The site on the VbhA family antitoxin of Clavibacter michiganensis posed a problem of mixed chemistry. Its largely helical surface interspersed alanines and larger hydrophobic residues with acidic and basic side chains, so a binder had to cover nonpolar patches while accommodating the charges beside them. All structures and outcomes here were computed, with designs ranked by a predicted interface score and none measured in an assay.

The target sequence was: MVEKFEIEQRWPELFVGLDEVQRRAVVQSLASAWHEGWVPNREDVENLTEEARGAIDREEYLRRADAAAERRIQAAASSL

The starting 73-residue minibinder was: MKLSKSAEKKLSKISSKYIKLKENIKELMKEIEKINDDDDDEKLIKIIQLDVFYRALNDYEIEEIYSVLKSSQ

Folding the sequences together gives this model.
Amino acid sequence: MVEKFEIEQRWPELFVGLDEVQRRAVVQSLASAWHEGWVPNREDVENLTEEARGAIDREEYLRRADAAAERRIQAAASSL
Amino acid sequence: MKLSKSAEKKLSKISSKYIKLKENIKELMKEIEKINDDDDDEKLIKIIQLDVFYRALNDYEIEEIYSVLKSSQ
Repeated sequence: MVEKFEIEQRWPELFVGLDEVQRRAVVQSLASAWHEGWVPNREDVENLTEEARGAIDREEYLRRADAAAERRIQAAASSL
Repeated sequence: MKLSKSAEKKLSKISSKYIKLKENIKELMKEIEKINDDDDDEKLIKIIQLDVFYRALNDYEIEEIYSVLKSSQ
């Protein structure tokens, strides 16, 4: 079966335990960035769902986002 | 020191996406300021949206920097 690009269907396990508002916040927010041309990976979705369920606070989310950006820098440097 | 024509074109495209995202972030921050303090659901939705845009903005900054460096080599 050819996989389609749909965020919740791609990693449904990451959305387990979210209530309707939390799920909508994650899905709508990822869709908005997606329409601007940004494609999240699994780690990005995991960090966001953790924030939405309150497992991490916003400061920890931002710290993880910065770390992900740093790893992307390293990967880009290696492709030079 | 002078950017190649290819690097200038890439930088222009990345800069356009970056500017659009910054504008979206600014508008979102204004929307958040207007939310009633009692509306926790709307606050959650908008804050999560802001945090995703922050993540996306960082990726565009990285792409801009490396596009310039790659084209300058």

This binder met the target through its second helix and served as the initial working design. Each design made one replacement in the working design, the best binder found up to that point.

The first replacement was I48L, at a second-helix isoleucine that touched target A25, L48, E51 and A52. Computed binding went up sharply, and this became the working design. The leucine lay against target A25, V26 and L48. The binder's first helix also engaged, with K22 forming a salt bridge to target D66, and K26 and M29 reaching target L62 and R58. Leucine, which branches farther from the backbone, may have let both helices settle against the site.

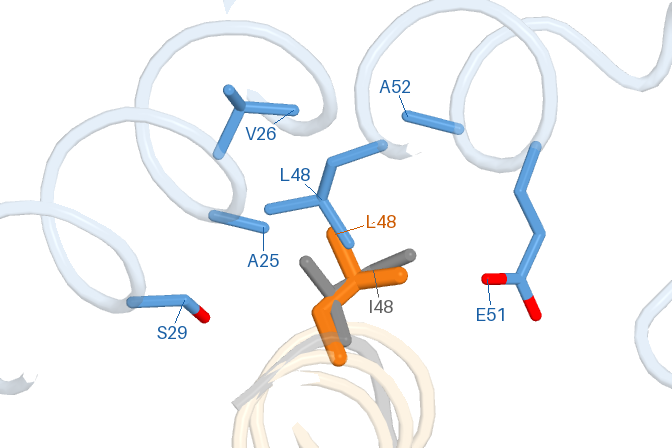
I48L with target A25, V26, L48, E51 and A52, showing the old side chain in gray, the new in orange and the target in blue. Each close-up shows one of several predicted models, with close polar atoms joined by dashes; the text counts only contacts that most of the models share.

Farther along the second helix, I65Y replaced an isoleucine resting on target I73. The design ranked far lower. Tyrosine found no stable partner and those first-helix contacts disappeared, suggesting that the ring could not take over a compact aliphatic contact.

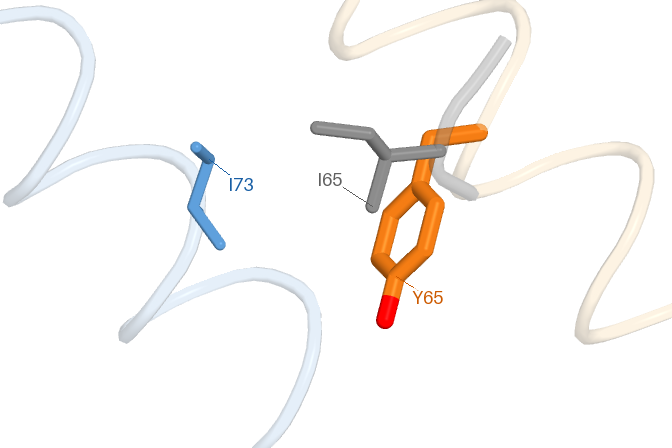
I65Y with target I73.

L69M altered a leucine near the end of that helix, in contact with target A77 and L80. Computed binding was essentially unchanged, and leucine was retained. Methionine reached the same residues, as might be expected of a flexible hydrophobic chain of similar size.

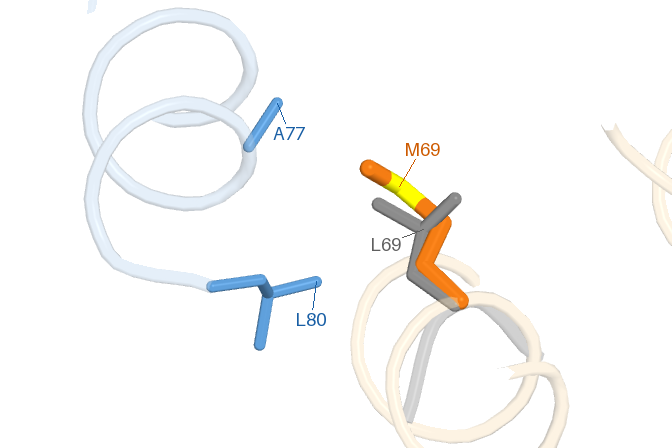
L69M with target A77 and L80.

In D51S, the original aspartate touched target Y61 and lay close to the like charge of target E51. This design was superior by the score and became the working design, now carrying I48L and D51S. Serine kept the Y61 contact and hydrogen-bonded to E51, probably turning a repulsion into a favorable polar interaction.

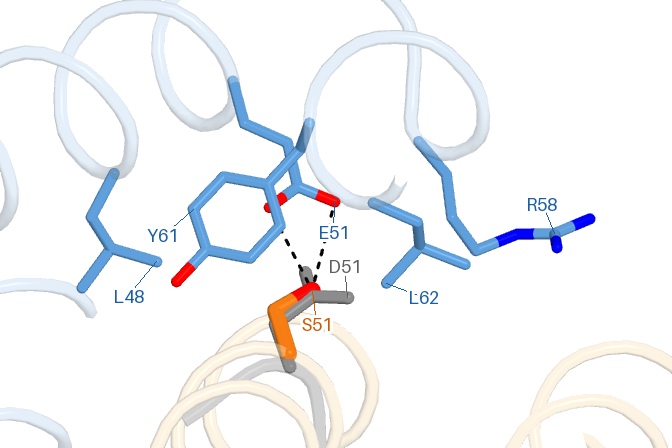
D51S with target E51, Y61 and neighboring residues.

N58M replaced a mid-helix asparagine that touched target A69 and hydrogen-bonded to target D66 and the backbone of A65. Computed binding went down. Methionine still touched these residues but made neither hydrogen bond, which likely explained the decline.

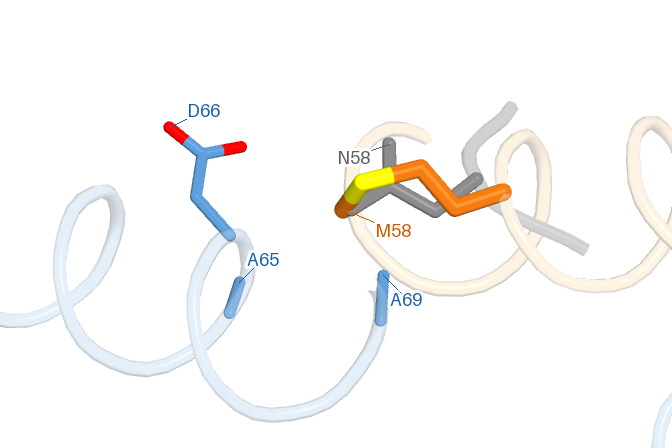
N58M with target A65, D66 and A69.

One turn later, I62A shortened an isoleucine lying against target A69, R72 and I73. The ranking hardly moved, and isoleucine stayed. Alanine retained R72 and I73, while binder V52 and R55 gained contacts with target W38. Bulk at this position appeared dispensable.

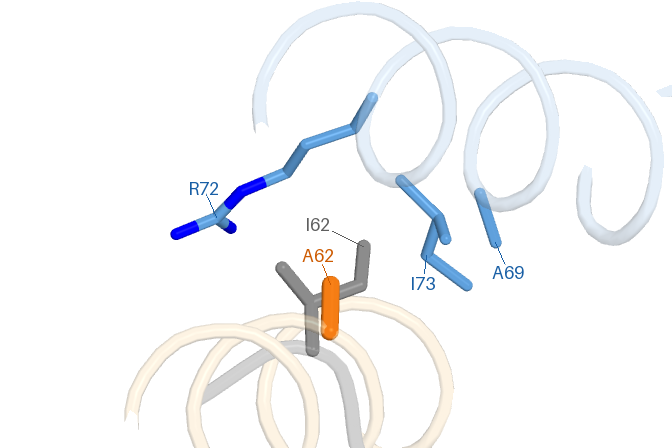
I62A with target A69, R72 and I73.

On the first helix, K20R exchanged a lysine that had no persistent contact with the target. The result was far inferior by the score. Arginine had no lasting partner either, and although binder M29 lost target L62, the contacts did not explain so large a fall.

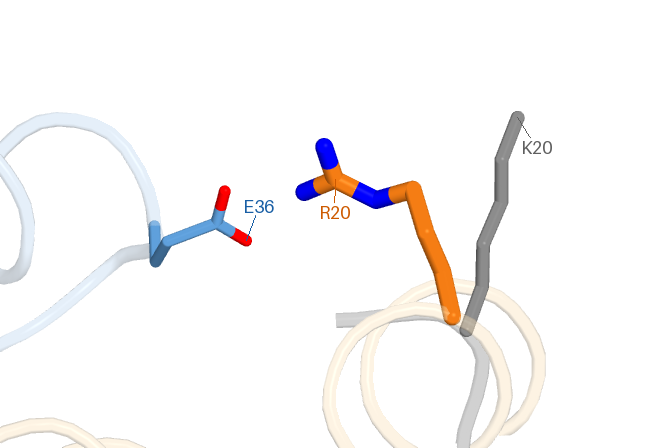
K20R with target E36, the old binder superimposed on the new pose.

L48F introduced a ring in place of the binder leucine, which in the working design touched target A25, V26, L48, E51 and A52. Computed binding fell steeply. Phenylalanine had the same neighbors, but binder M29 lost target L62 and binder V52 lost target S29. The larger side chain may have disturbed the seating of the helices.

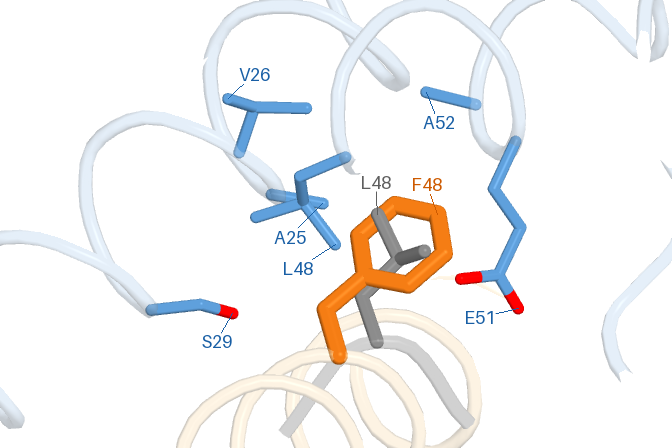
L48F with target A25, V26, L48, E51 and A52.

With I62N, a polar amide replaced the isoleucine beside target A69, R72 and I73. This design ranked much lower. Asparagine touched I73 and hydrogen-bonded to the A69 backbone, but binder K22, K26 and M29 lost contacts. Since alanine had been tolerated, the likely cause was an ill-suited polar group rather than lost bulk.

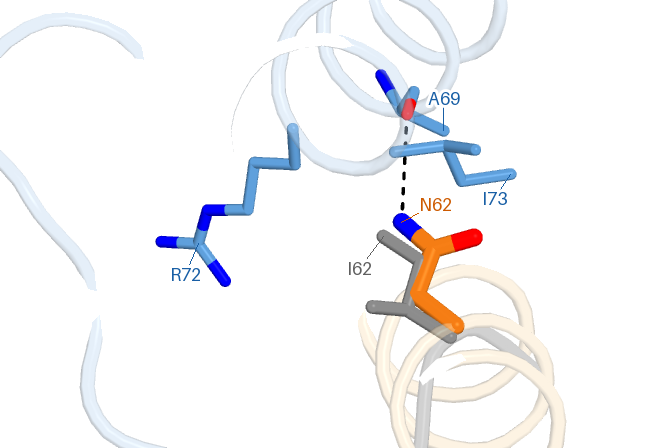
I62N with target A69, R72 and I73.

N58I placed isoleucine where asparagine had hydrogen-bonded to target D66 and the A65 backbone. Computed binding went down markedly. Only nonpolar contact with target A65 and A69 remained, and binder I62, I65 and Y66 each lost a partner. As with methionine, the missing hydrogen bonds probably mattered, and branching next to the backbone may have added to the cost.

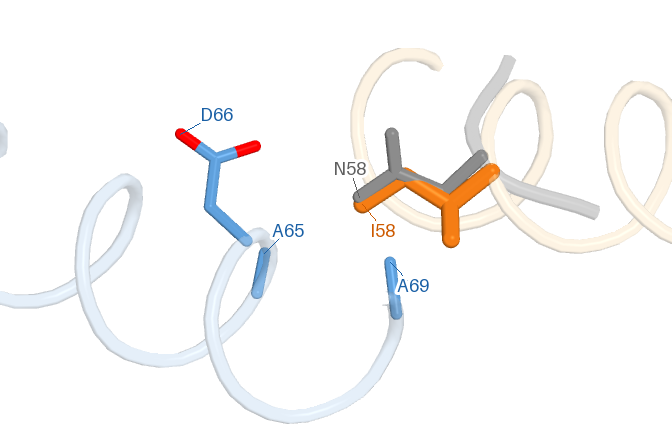
N58I with target A65, D66 and A69.

I62M substituted an unbranched chain for the isoleucine contacting target A69, R72 and I73. By the score, it was greatly inferior. Methionine preserved the local contacts, yet first-helix contacts were again lost. Taken with alanine and asparagine, this suggested that the position suited side chains that were both compact and nonpolar.

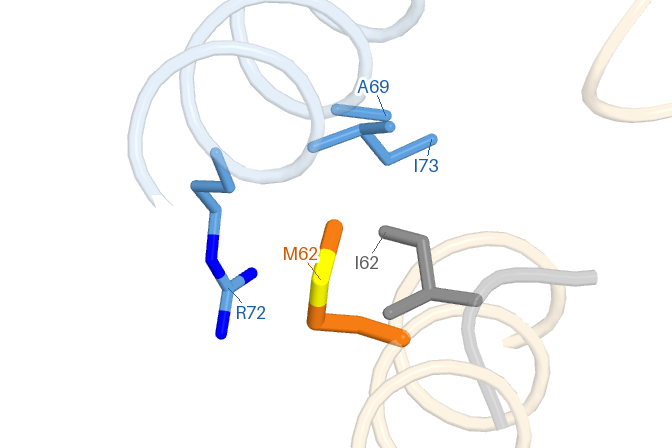
I62M with target A69, R72 and I73.

Y54L removed a second-helix tyrosine that covered target L62, A65 and D66 and hydrogen-bonded to D66. The design ranked lower. Leucine reached only L62, and binder M29 lost its own contact with that residue. Both the ring's breadth and its hydroxyl may have contributed, though this replacement could not separate them.

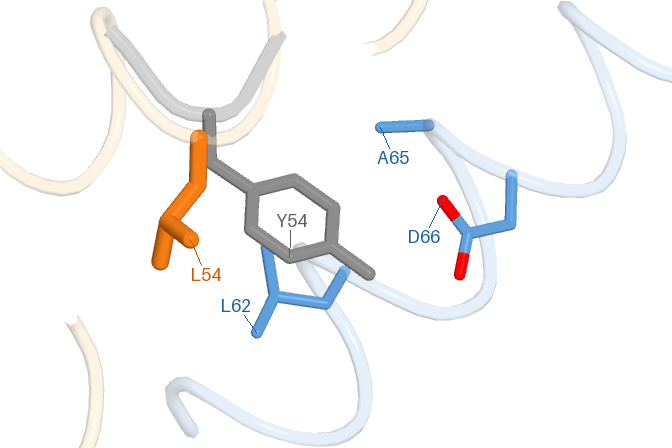
Y54L with target L62, A65 and D66.

L69F enlarged the leucine adjoining target A77 and L80. A large drop in computed binding followed. Phenylalanine kept only L80, and binder N58 lost its hydrogen bond to target D66. The rigid ring presumably fitted less readily than leucine or methionine.

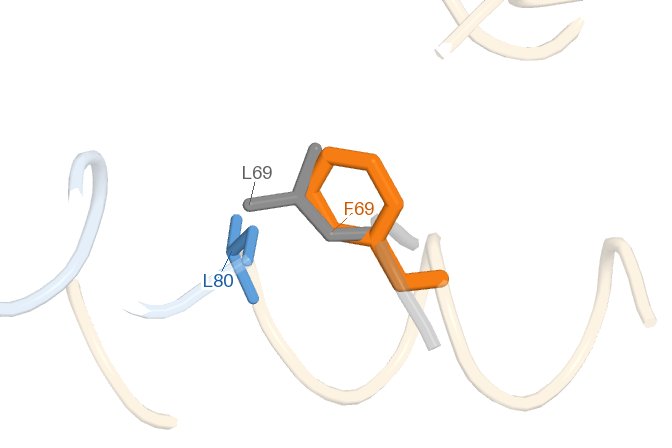
L69F with target L80, the old binder superimposed on the new pose.

L48I restored the starting isoleucine, now alongside binder S51, in place of the leucine touching target A25, V26, L48, E51 and A52. It ranked far below the working design. Isoleucine touched the same residues, but the first-helix contacts gained with I48L vanished, supporting the inference that side-chain shape here governed how the whole binder sat.

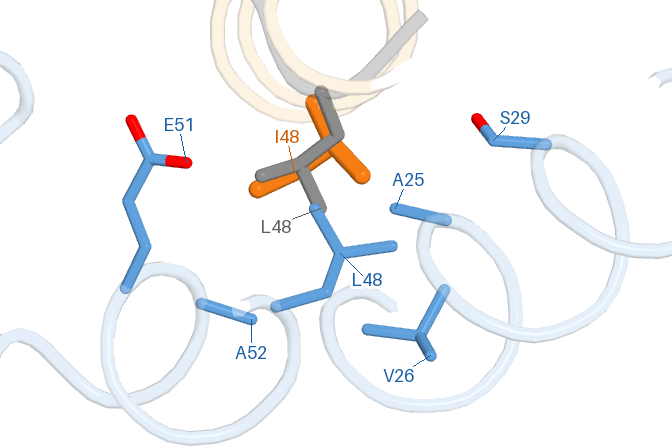
L48I with target A25, V26, L48, E51 and A52.

L48S put a small polar residue at the same position, where leucine had spanned the patch from target A25 to A52. Computed binding declined. Serine touched only A25, and binder M29, I65 and Y66 lost contacts. The penalty was smaller than for isoleucine or phenylalanine, so underfilling this patch may have cost less than filling it with an unsuitable shape.

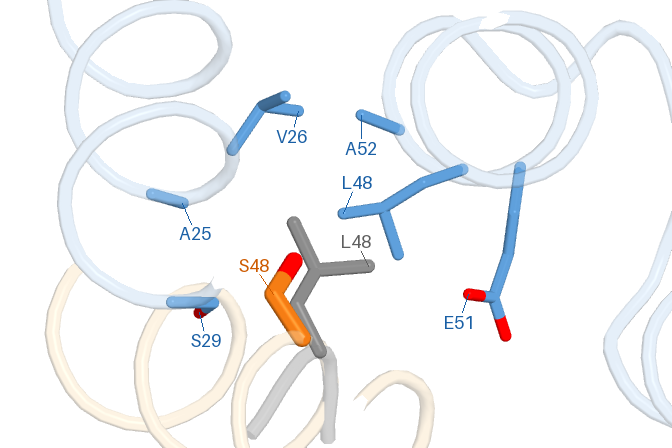
L48S with target A25, V26, L48, E51 and A52.

Near the start of the second helix, L44I changed a leucine that leaned on target Q22. The design ranked about level and was not adopted. Isoleucine only grazed target A52, while binder I45 gained target V21, suggesting that the Q22 contact counted for little.

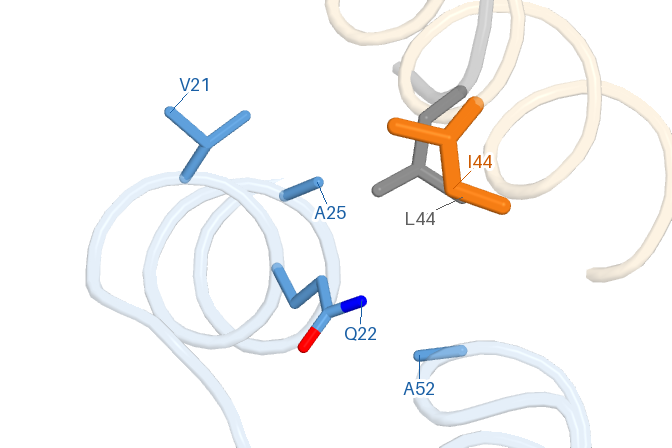
L44I with target V21, Q22, A25 and A52.

Y66H replaced a tyrosine lying across target A76 and L80, toward the other end of the helix. The design proved much inferior by the score. Histidine retained A76 alone, and its smaller, more polar ring was perhaps a poor match for this nonpolar surface.

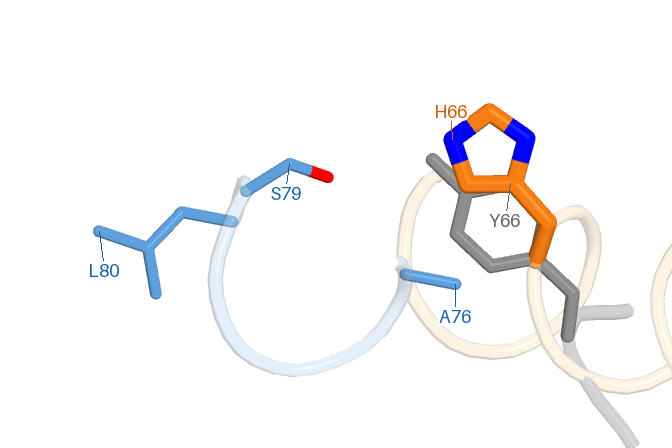
Y66H with target A76, S79 and L80.

Y66F removed just the hydroxyl from that tyrosine over target A76 and L80. Computed binding held about steady, and tyrosine was kept. Phenylalanine also touched only A76, so losing L80 could not by itself explain the histidine result. A hydrophobic six-membered ring seemed to be the important feature.

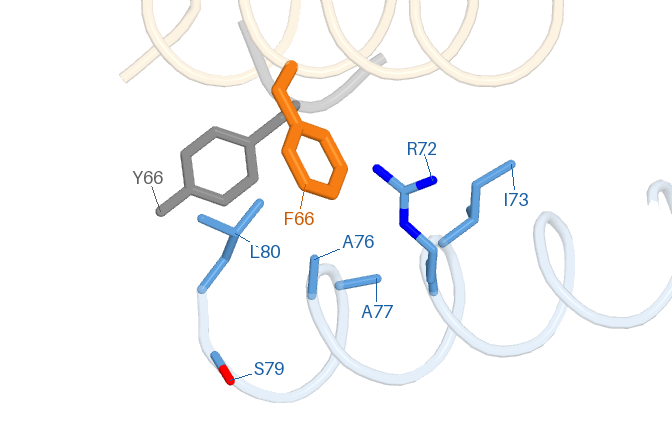
Y66F with target A76, L80 and neighboring residues.

The best design overall carried I48L and D51S. It ranked far higher than the starting binder, and its interface was predicted with confidence.

Its sequence was: MKLSKSAEKKLSKISSKYIKLKENIKELMKEIEKINDDDDDEKLIKILQLSVFYRALNDYEIEEIYSVLKSSQ

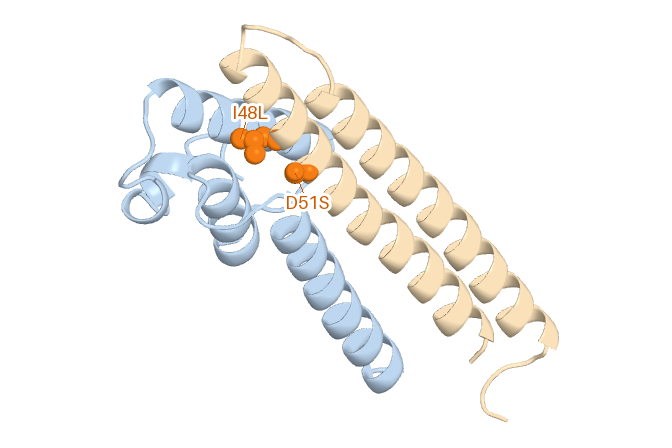
The final complex, with the target in pale blue, the binder in pale orange and side chains differing from the start as orange spheres.

The predictions favored a binder whose second helix ran along the site, supported by first-helix K22, K26, M29 and E33 against target D66, L62 and R58. Leucine was preferred at binder position 48, over the patch formed by target A25, V26 and L48, and a small neutral hydrogen-bonding residue was preferred to aspartate at 51, beside target E51. In the middle of the interface, binder Y54 and N58 supplied hydrogen bonds around target D66 that the aliphatic substitutes could not. Beyond them, the favored binder residues were isoleucine or alanine at 62, isoleucine at 65, tyrosine or phenylalanine at 66, and leucine or methionine at 69.

The predictions disfavored aromatic rings at binder positions 48, 65 and 69, isoleucine or serine at 48, asparagine or methionine at 62, histidine at 66 and, for no evident reason, arginine at 20. Hydrophobicity alone did not suffice, and the highest computed binding came when side-chain shape suited the nonpolar patches and both helices stayed in contact with the target.